Mutating a minibinder against a Micromonosporaceae methyltransferase

The surface this binder covered was mostly loops, including a glycine-rich turn and a stretch carrying a tryptophan, bordered by helices bearing arginines. It belonged to a methyltransferase family protein from Micromonosporaceae. Every structure and binding outcome here came from computation, not from experiment.

Target sequence: MDRIRWSVDRVDPAPGERILEIGCGGGTAVELVCARLGSAGSVTAIDRSLTAVKKTLARNASCVAAGRATVFQAAFTFEGLARLADHSFDKVFSNNVNLFWTSPAEEELALLRRLLVPGGTMFACWGRGPTAGRSDQIAARAAARFTSAGFRTEVTSFEGMQCVAATPIPTP

Starting binder, 69 residues: MDVDDLSDDDVRAVIHNYHERYAGQEDGDSPERQRLRDIASAVFEGRLPPSKEEEALAAFREYLKRDGF

A model of the two together, with the target as the first chain:
Amino acid sequence: MDRIRWSVDRVDPAPGERILEIGCGGGTAVELVCARLGSAGSVTAIDRSLTAVKKTLARNASCVAAGRATVFQAAFTFEGLARLADHSFDKVFSNNVNLFWTSPAEEELALLRRLLVPGGTMFACWGRGPTAGRSDQIAARAAARFTSAGFRTEVTSFEGMQCVAATPIPTP
Amino acid sequence: MDVDDLSDDDVRAVIHNYHERYAGQEDGDSPERQRLRDIASAVFEGRLPPSKEEEALAAFREYLKRDGF
Repeated sequence: MDRIRWSVDRVDPAPGERILEIGCGGGTAVELVCARLGSAGSVTAIDRSLTAVKKTLARNASCVAAGRATVFQAAFTFEGLARLADHSFDKVFSNNVNLFWTSPAEEELALLRRLLVPGGTMFACWGRGPTAGRSDQIAARAAARFTSAGFRTEVTSFEGMQCVAATPIPTP
Repeated sequence: MDVDDLSDDDVRAVIHNYHERYAGQEDGDSPERQRLRDIASAVFEGRLPPSKEEEALAAFREYLKRDGF
């Protein structure tokens, strides 16, 4: 099974959902999400690379023209995403993004909590590169980061691919 | 653990994840990002001698400090 298709299956986009992708790359995941959402719901995608944004826009021109996909250049920071409303996404996901396993990522985890609706879920996925044997360690590190930041986490593994599903635990 | 605590194998994984996201893309608006993509492709393909690989790892440690992923 293709890695990007597997990760989108983990996210399980449903009609009417609002979904954010961190690190859209060439736009393949946006294409799959948009197809799953149908005529309701939306996908927003960001990447630090303007070239990646342009490729994603071109690949998804029909979904963009229909107003169901929005793609823009941004870092995953409070400043970069200031245009996005608090608690406006049902789901957030990433594929092979290094953010949540290489550092404590405290500000980024706070931003994630701000962007997700109550009960919303982050899906962070890795695997199926030349270093597929390391993706389980990467996912475990990311899961520990989410857990330490007050997220309830579940890790799913399949054929050298991992997805960490993390849902913020409500604050008292 | 922060970026300074990452092993060389961790940084290789960072580079491979980076390559997977940007495979086949050029970034004409940022010579620095284009250089990182060229480095990541070379590391991914296993084409670097040990001294050049050490330089590649150092470049990506600096990238992680500035860019956050």

The binder's first helix ran past the target's W101, N98 and N96. The loop after it lay against target residues 50 to 55, and the binder's tail reached the target's R48 and V97. Each mutant was compared with the parent sequence, meaning the best design up to that point.

1. The first mutant was L6F/H16Q. Binder L6 rested on the target's T102, while H16 only grazed P130 and T131. This binder was predicted to bind far more weakly than the parent sequence, and no reliable pose emerged. Phenylalanine may have been too bulky beside T102, but the histidine's loss could also have mattered.

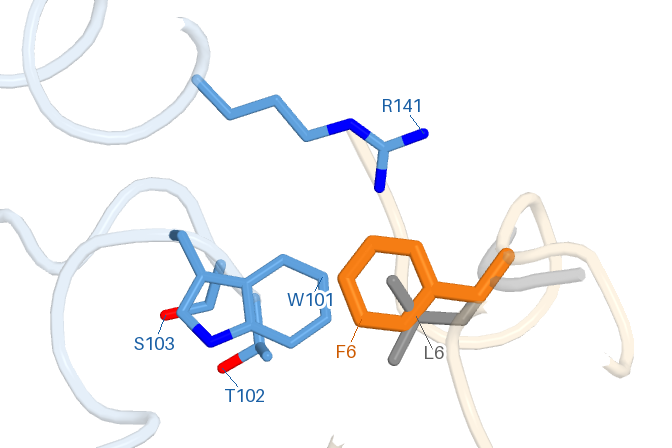
L6F near target W101, T102, S103 and R141, with the old side chain gray, the new one orange and target residues blue. In every panel, a dashed line is a polar contact in that particular model; only those that persist from model to model count as bonds in the text.

2. H16Y/Y22K changed the same histidine along with binder Y22, which hydrogen-bonded to the target's D47 and lay against D47 and S49. According to the prediction, this mutant bound much worse, with no dependable placement. Lysine can pair with aspartate, but it probably made a poor substitute for a rigid ring tipped with a hydroxyl.

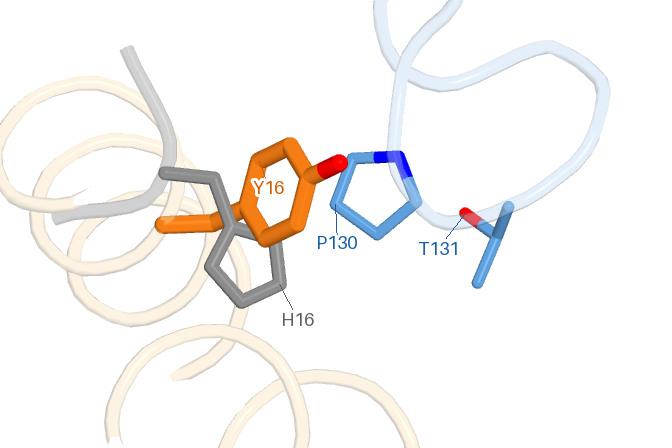
H16Y beside target P130 and T131.

3. D10Y/E20A replaced two binder acids. D10 leaned on the target's W101 and formed salt bridges with R134 and R141, while E20 paired with R3. Predicted binding was far lower, and the complex was left uncertain. Removing negative charges that faced arginines was the likely cost, though the two mutations could not be separated.

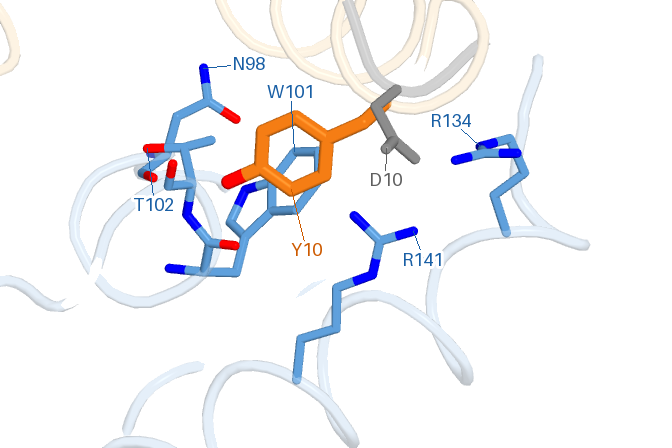
D10Y, overlaid on the parent's pose, with target W101, R134 and R141.

4. In D29M/L64N, binder D29 had sat against the target's L50, and L64 had brushed T102. The mutant behaved in the model as a severely compromised binder, lacking a trustworthy pose. Those modest contacts did not explain the drop. Asparagine in place of a helical leucine might have unsettled the binder's own fold.

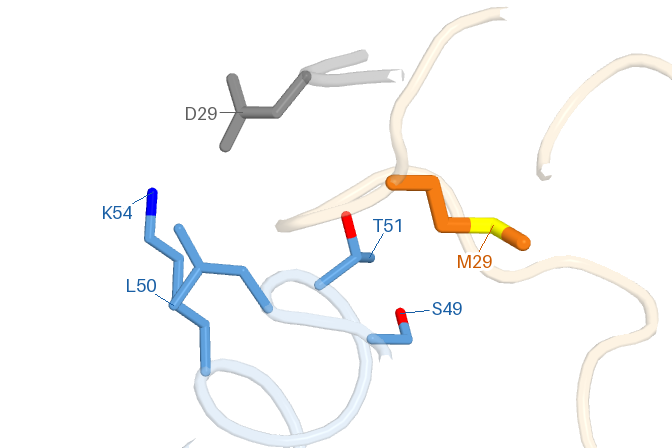
D29M, overlaid on the parent's pose, with target S49, L50 and T51.

5. E20Y/Y22M altered the binder's partners for the target's R3 and D47. This binder was expected to bind much more weakly than the parent sequence and could not be placed with confidence. Tyrosine lacks glutamate's charge and methionine lacks tyrosine's hydroxyl, so two polar links were probably lost together.

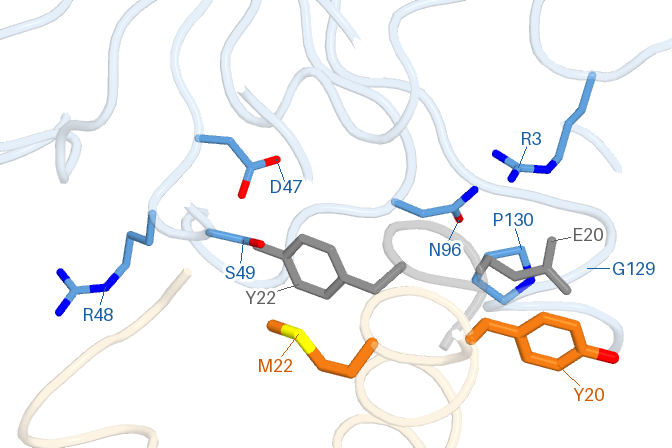
E20Y/Y22M with target R3, D47, S49 and N96.

6. D10F/Q25Y changed the aspartate facing the target's R134 and R141, plus binder Q25, which touched A52 and K55 and hydrogen-bonded to the A52 backbone. The prediction had it binding far worse, with no convincing arrangement. An aromatic ring at position 10 again could not supply the salt bridges, which left the effect of Q25Y unclear.

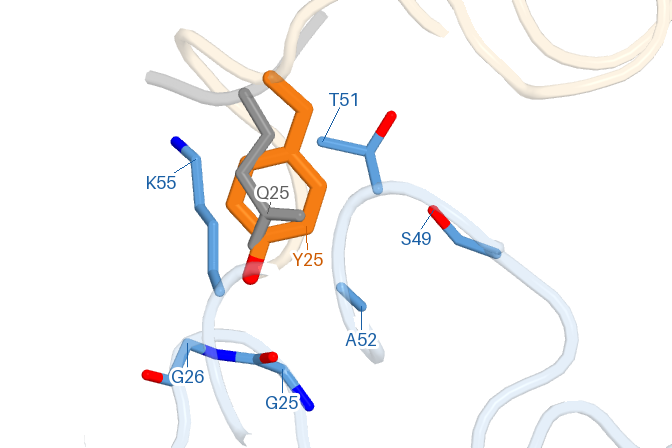
Q25Y near target G25, G26, A52 and K55.

7. E20S/Y22H put other polar residues at the binder positions that met the target's R3 and D47. Computed binding was sharply lower, and the pose was unresolved. Polarity alone seemed insufficient: serine is short and uncharged, and histidine does not reach as far as tyrosine.

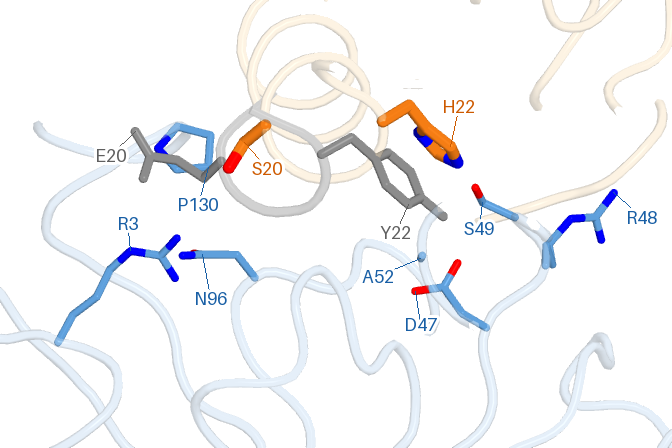
E20S/Y22H with target R3, D47, S49 and N96.

8. V14L/G24A enlarged two binder residues. V14 nestled against the target's N98 and W101, with its backbone hydrogen-bonded to N98, and G24 skimmed K55. The mutant was modelled as a greatly weakened binder with no settled position. Leucine may have crowded a snug site, or alanine may have restricted a loop that needed glycine's flexibility.

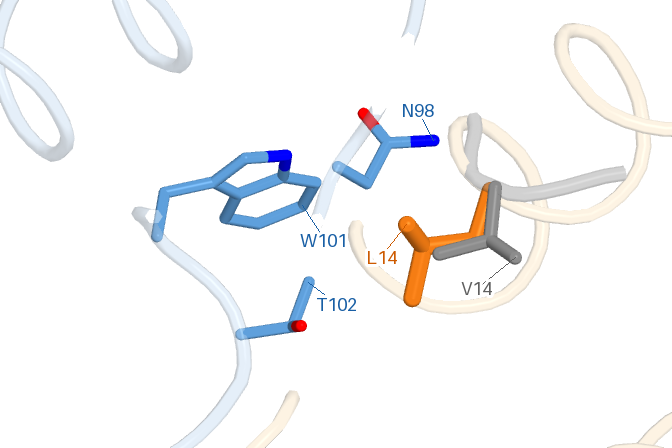
V14L beside target N98, W101 and T102.

9. Y22F/F69L removed the binder hydroxyl that bonded to the target's D47 and replaced the terminal ring that lay on R48 and V97. This binder was predicted to bind far more weakly, without a credible pose. Phenylalanine keeps tyrosine's ring, so the result hinted that the hydroxyl mattered, although F69L could have contributed.

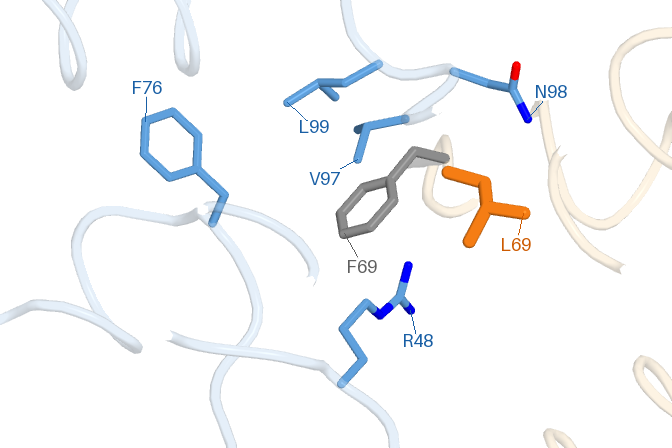
F69L near target R48, V97, N98 and L99.

10. V43A/F69I paired a mutation at binder V43, which had no lasting target contact, with another replacement of the ring on the target's R48 and V97. According to the prediction, it bound better, and it became the parent sequence. I69 left R48, stayed against V97 and formed a backbone-to-backbone hydrogen bond with N98. Binder A13 gained contact with R134, and H16 engaged P130 and the R128 backbone. The smaller, branched isoleucine may have let the tail settle closer, though A43, still off the interface, could have helped indirectly.

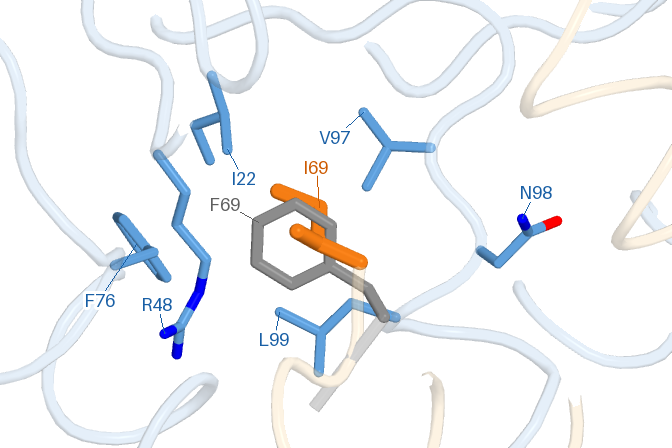
F69I with target R48, V97, N98 and L99.

11. V14Y/R21I changed the binder valine against the target's N98 and W101, along with R21, which in the new parent touched G23 and hydrogen-bonded to the N96 backbone. Predicted binding was much lower, with no reliable docking. Isoleucine's side chain cannot donate that bond, and tyrosine, like leucine earlier, may have been too large for position 14.

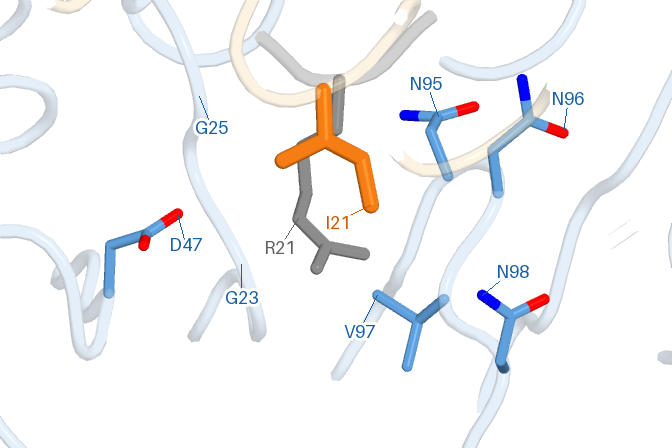
R21I, overlaid on the parent's pose, with target G23, N96 and V97.

12. E26H/D29W targeted the binder's loop. E26 made only glancing contact with the target's T51, but D29 now touched S49 and L50 and hydrogen-bonded to S49, T51 and the backbone of L50 and T51. The mutant was computed to be a badly compromised binder of uncertain position. A small carboxylate suits such a cluster of hydrogen-bond donors, and tryptophan, like methionine, probably could not stand in for it.

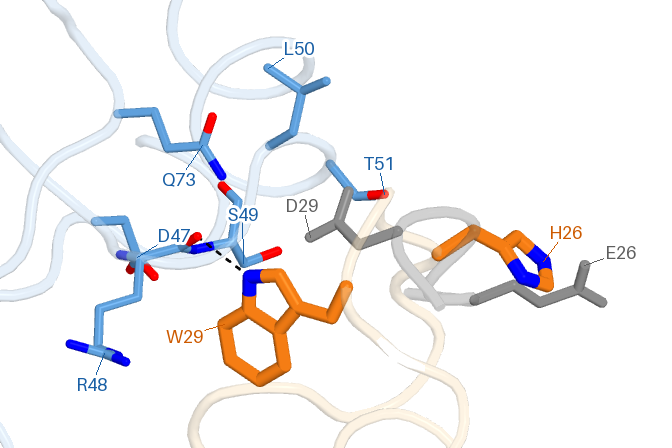
E26H/D29W with target R48, S49, L50 and T51.

13. In N17Q/Y22S, binder N17 had touched the target's N96 and hydrogen-bonded to N98, while Y22 had bonded to D47 and also contacted G25, S49 and A52. This binder was expected to bind far more weakly, and no clear pose was found. Serine likely held its hydroxyl too far from D47, and glutamine's extra length may have misplaced the amide.

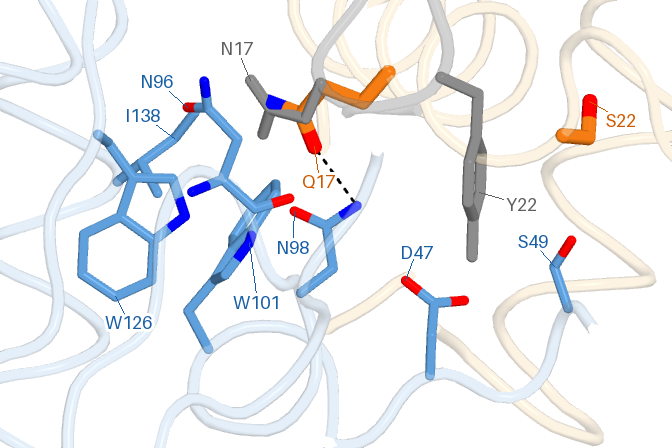
N17Q/Y22S with target D47, S49, N96 and N98.

14. Q25I/R33E replaced binder Q25, by now touching only the target's K55, and R33, which lay on R48 and hydrogen-bonded to its backbone. The prediction had this mutant binding better, so both mutations were carried forward. I25 fitted against the target's G25, G26, T51, A52 and K55, whereas E33 made no persistent contact. Binder A13 picked up P130 and R37 bonded to T51, while H16 lost its bond to R128 and D67 lost its packing and salt bridge with R48. Isoleucine covering the exposed glycines plausibly outweighed those losses, but neither mutation was tested alone.

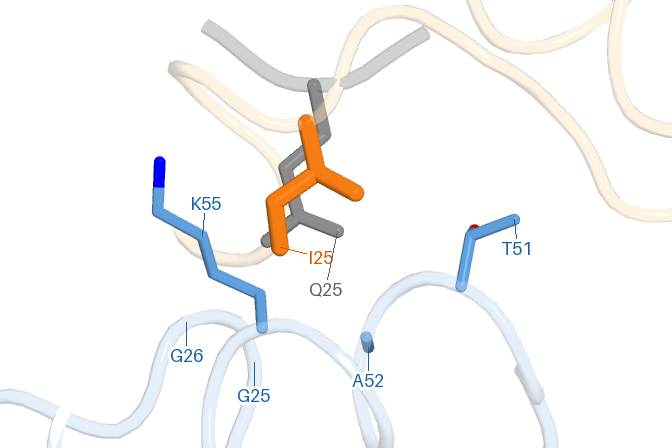
Q25I with target G25, G26, T51, A52 and K55.

15. S51E/E54P changed two residues in the binder's third helix, neither in regular contact with the target. Predicted binding held about steady, and the parent sequence was kept. The new residues also stayed clear, though binder A13 lost touch with the target's P130. Proline was perhaps tolerated because it sat near the start of the helix.

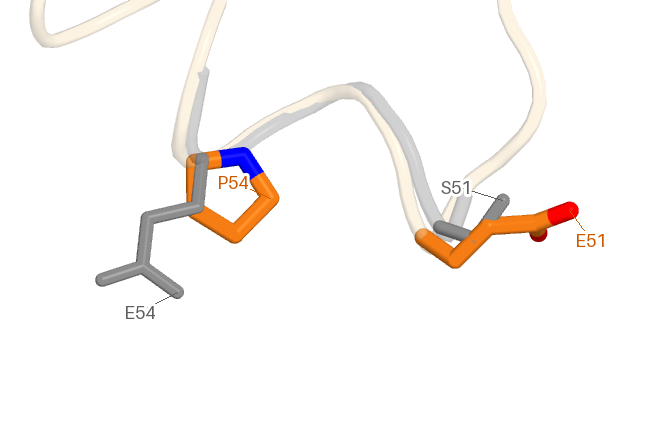
S51E/E54P, with no target residue close enough to draw.

16. D2T/E54P combined that proline with a mutation near the binder's N-terminus, where D2 had no stable target contact. The mutant behaved in the model as roughly equivalent to the parent sequence and was not adopted. T2 only brushed the target's T102, probably too lightly to matter, and the A13 contact with P130 was again lost.

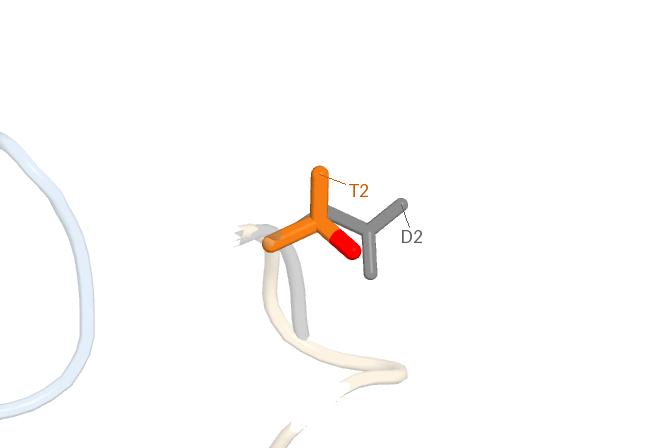
D2T, with no target residue close enough to draw.

17. A42L/K65R changed residues in the binder's second and third helices, neither with a sustained target contact. This binder was predicted to bind about as strongly as the parent sequence, which stayed in place. Both new side chains remained off the interface, which likely explained the result.

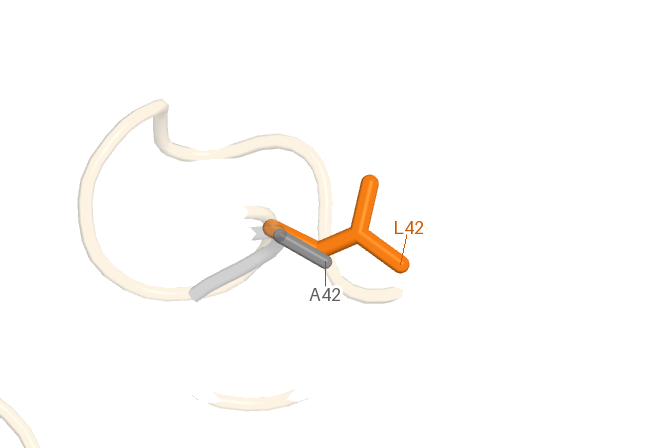
A42L, with no target residue close enough to draw.

The best design overall was mutant 14, carrying Q25I/R33E/V43A/F69I. It had a confidently modelled interface and was predicted to bind far better than the starting binder.

Final sequence: MDVDDLSDDDVRAVIHNYHERYAGIEDGDSPEEQRLRDIASAAFEGRLPPSKEEEALAAFREYLKRDGI

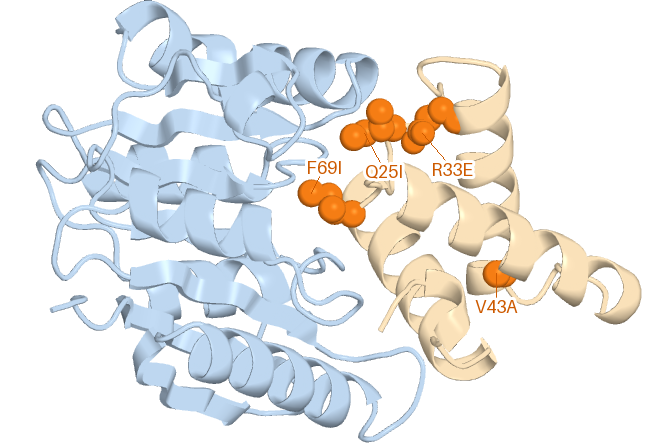
The final complex, with the target pale blue, the binder pale orange and side chains that differ from the start as orange spheres.

Against this target, the predictions favored keeping a precise polar framework. On the binder, that meant acids at 10 and 20 facing the target's R134/R141 and R3, tyrosine at 22 for D47, and aspartate at 29 for the S49 to T51 stretch. Binder N17 and R21 bonded to the target's N98 and N96, with a compact valine at 14 against W101.

The predicted gains came with isoleucine at binder position 25, over the target's glycine-rich turn, and at 69, against V97 and L99. Each arrived with a second mutation, so the credit remained shared.

The predictions argued against neutralizing those acids, replacing Y22 or enlarging V14, although all of these were tested only in double mutants. The mutants confined to positions away from the interface left predicted binding essentially unchanged.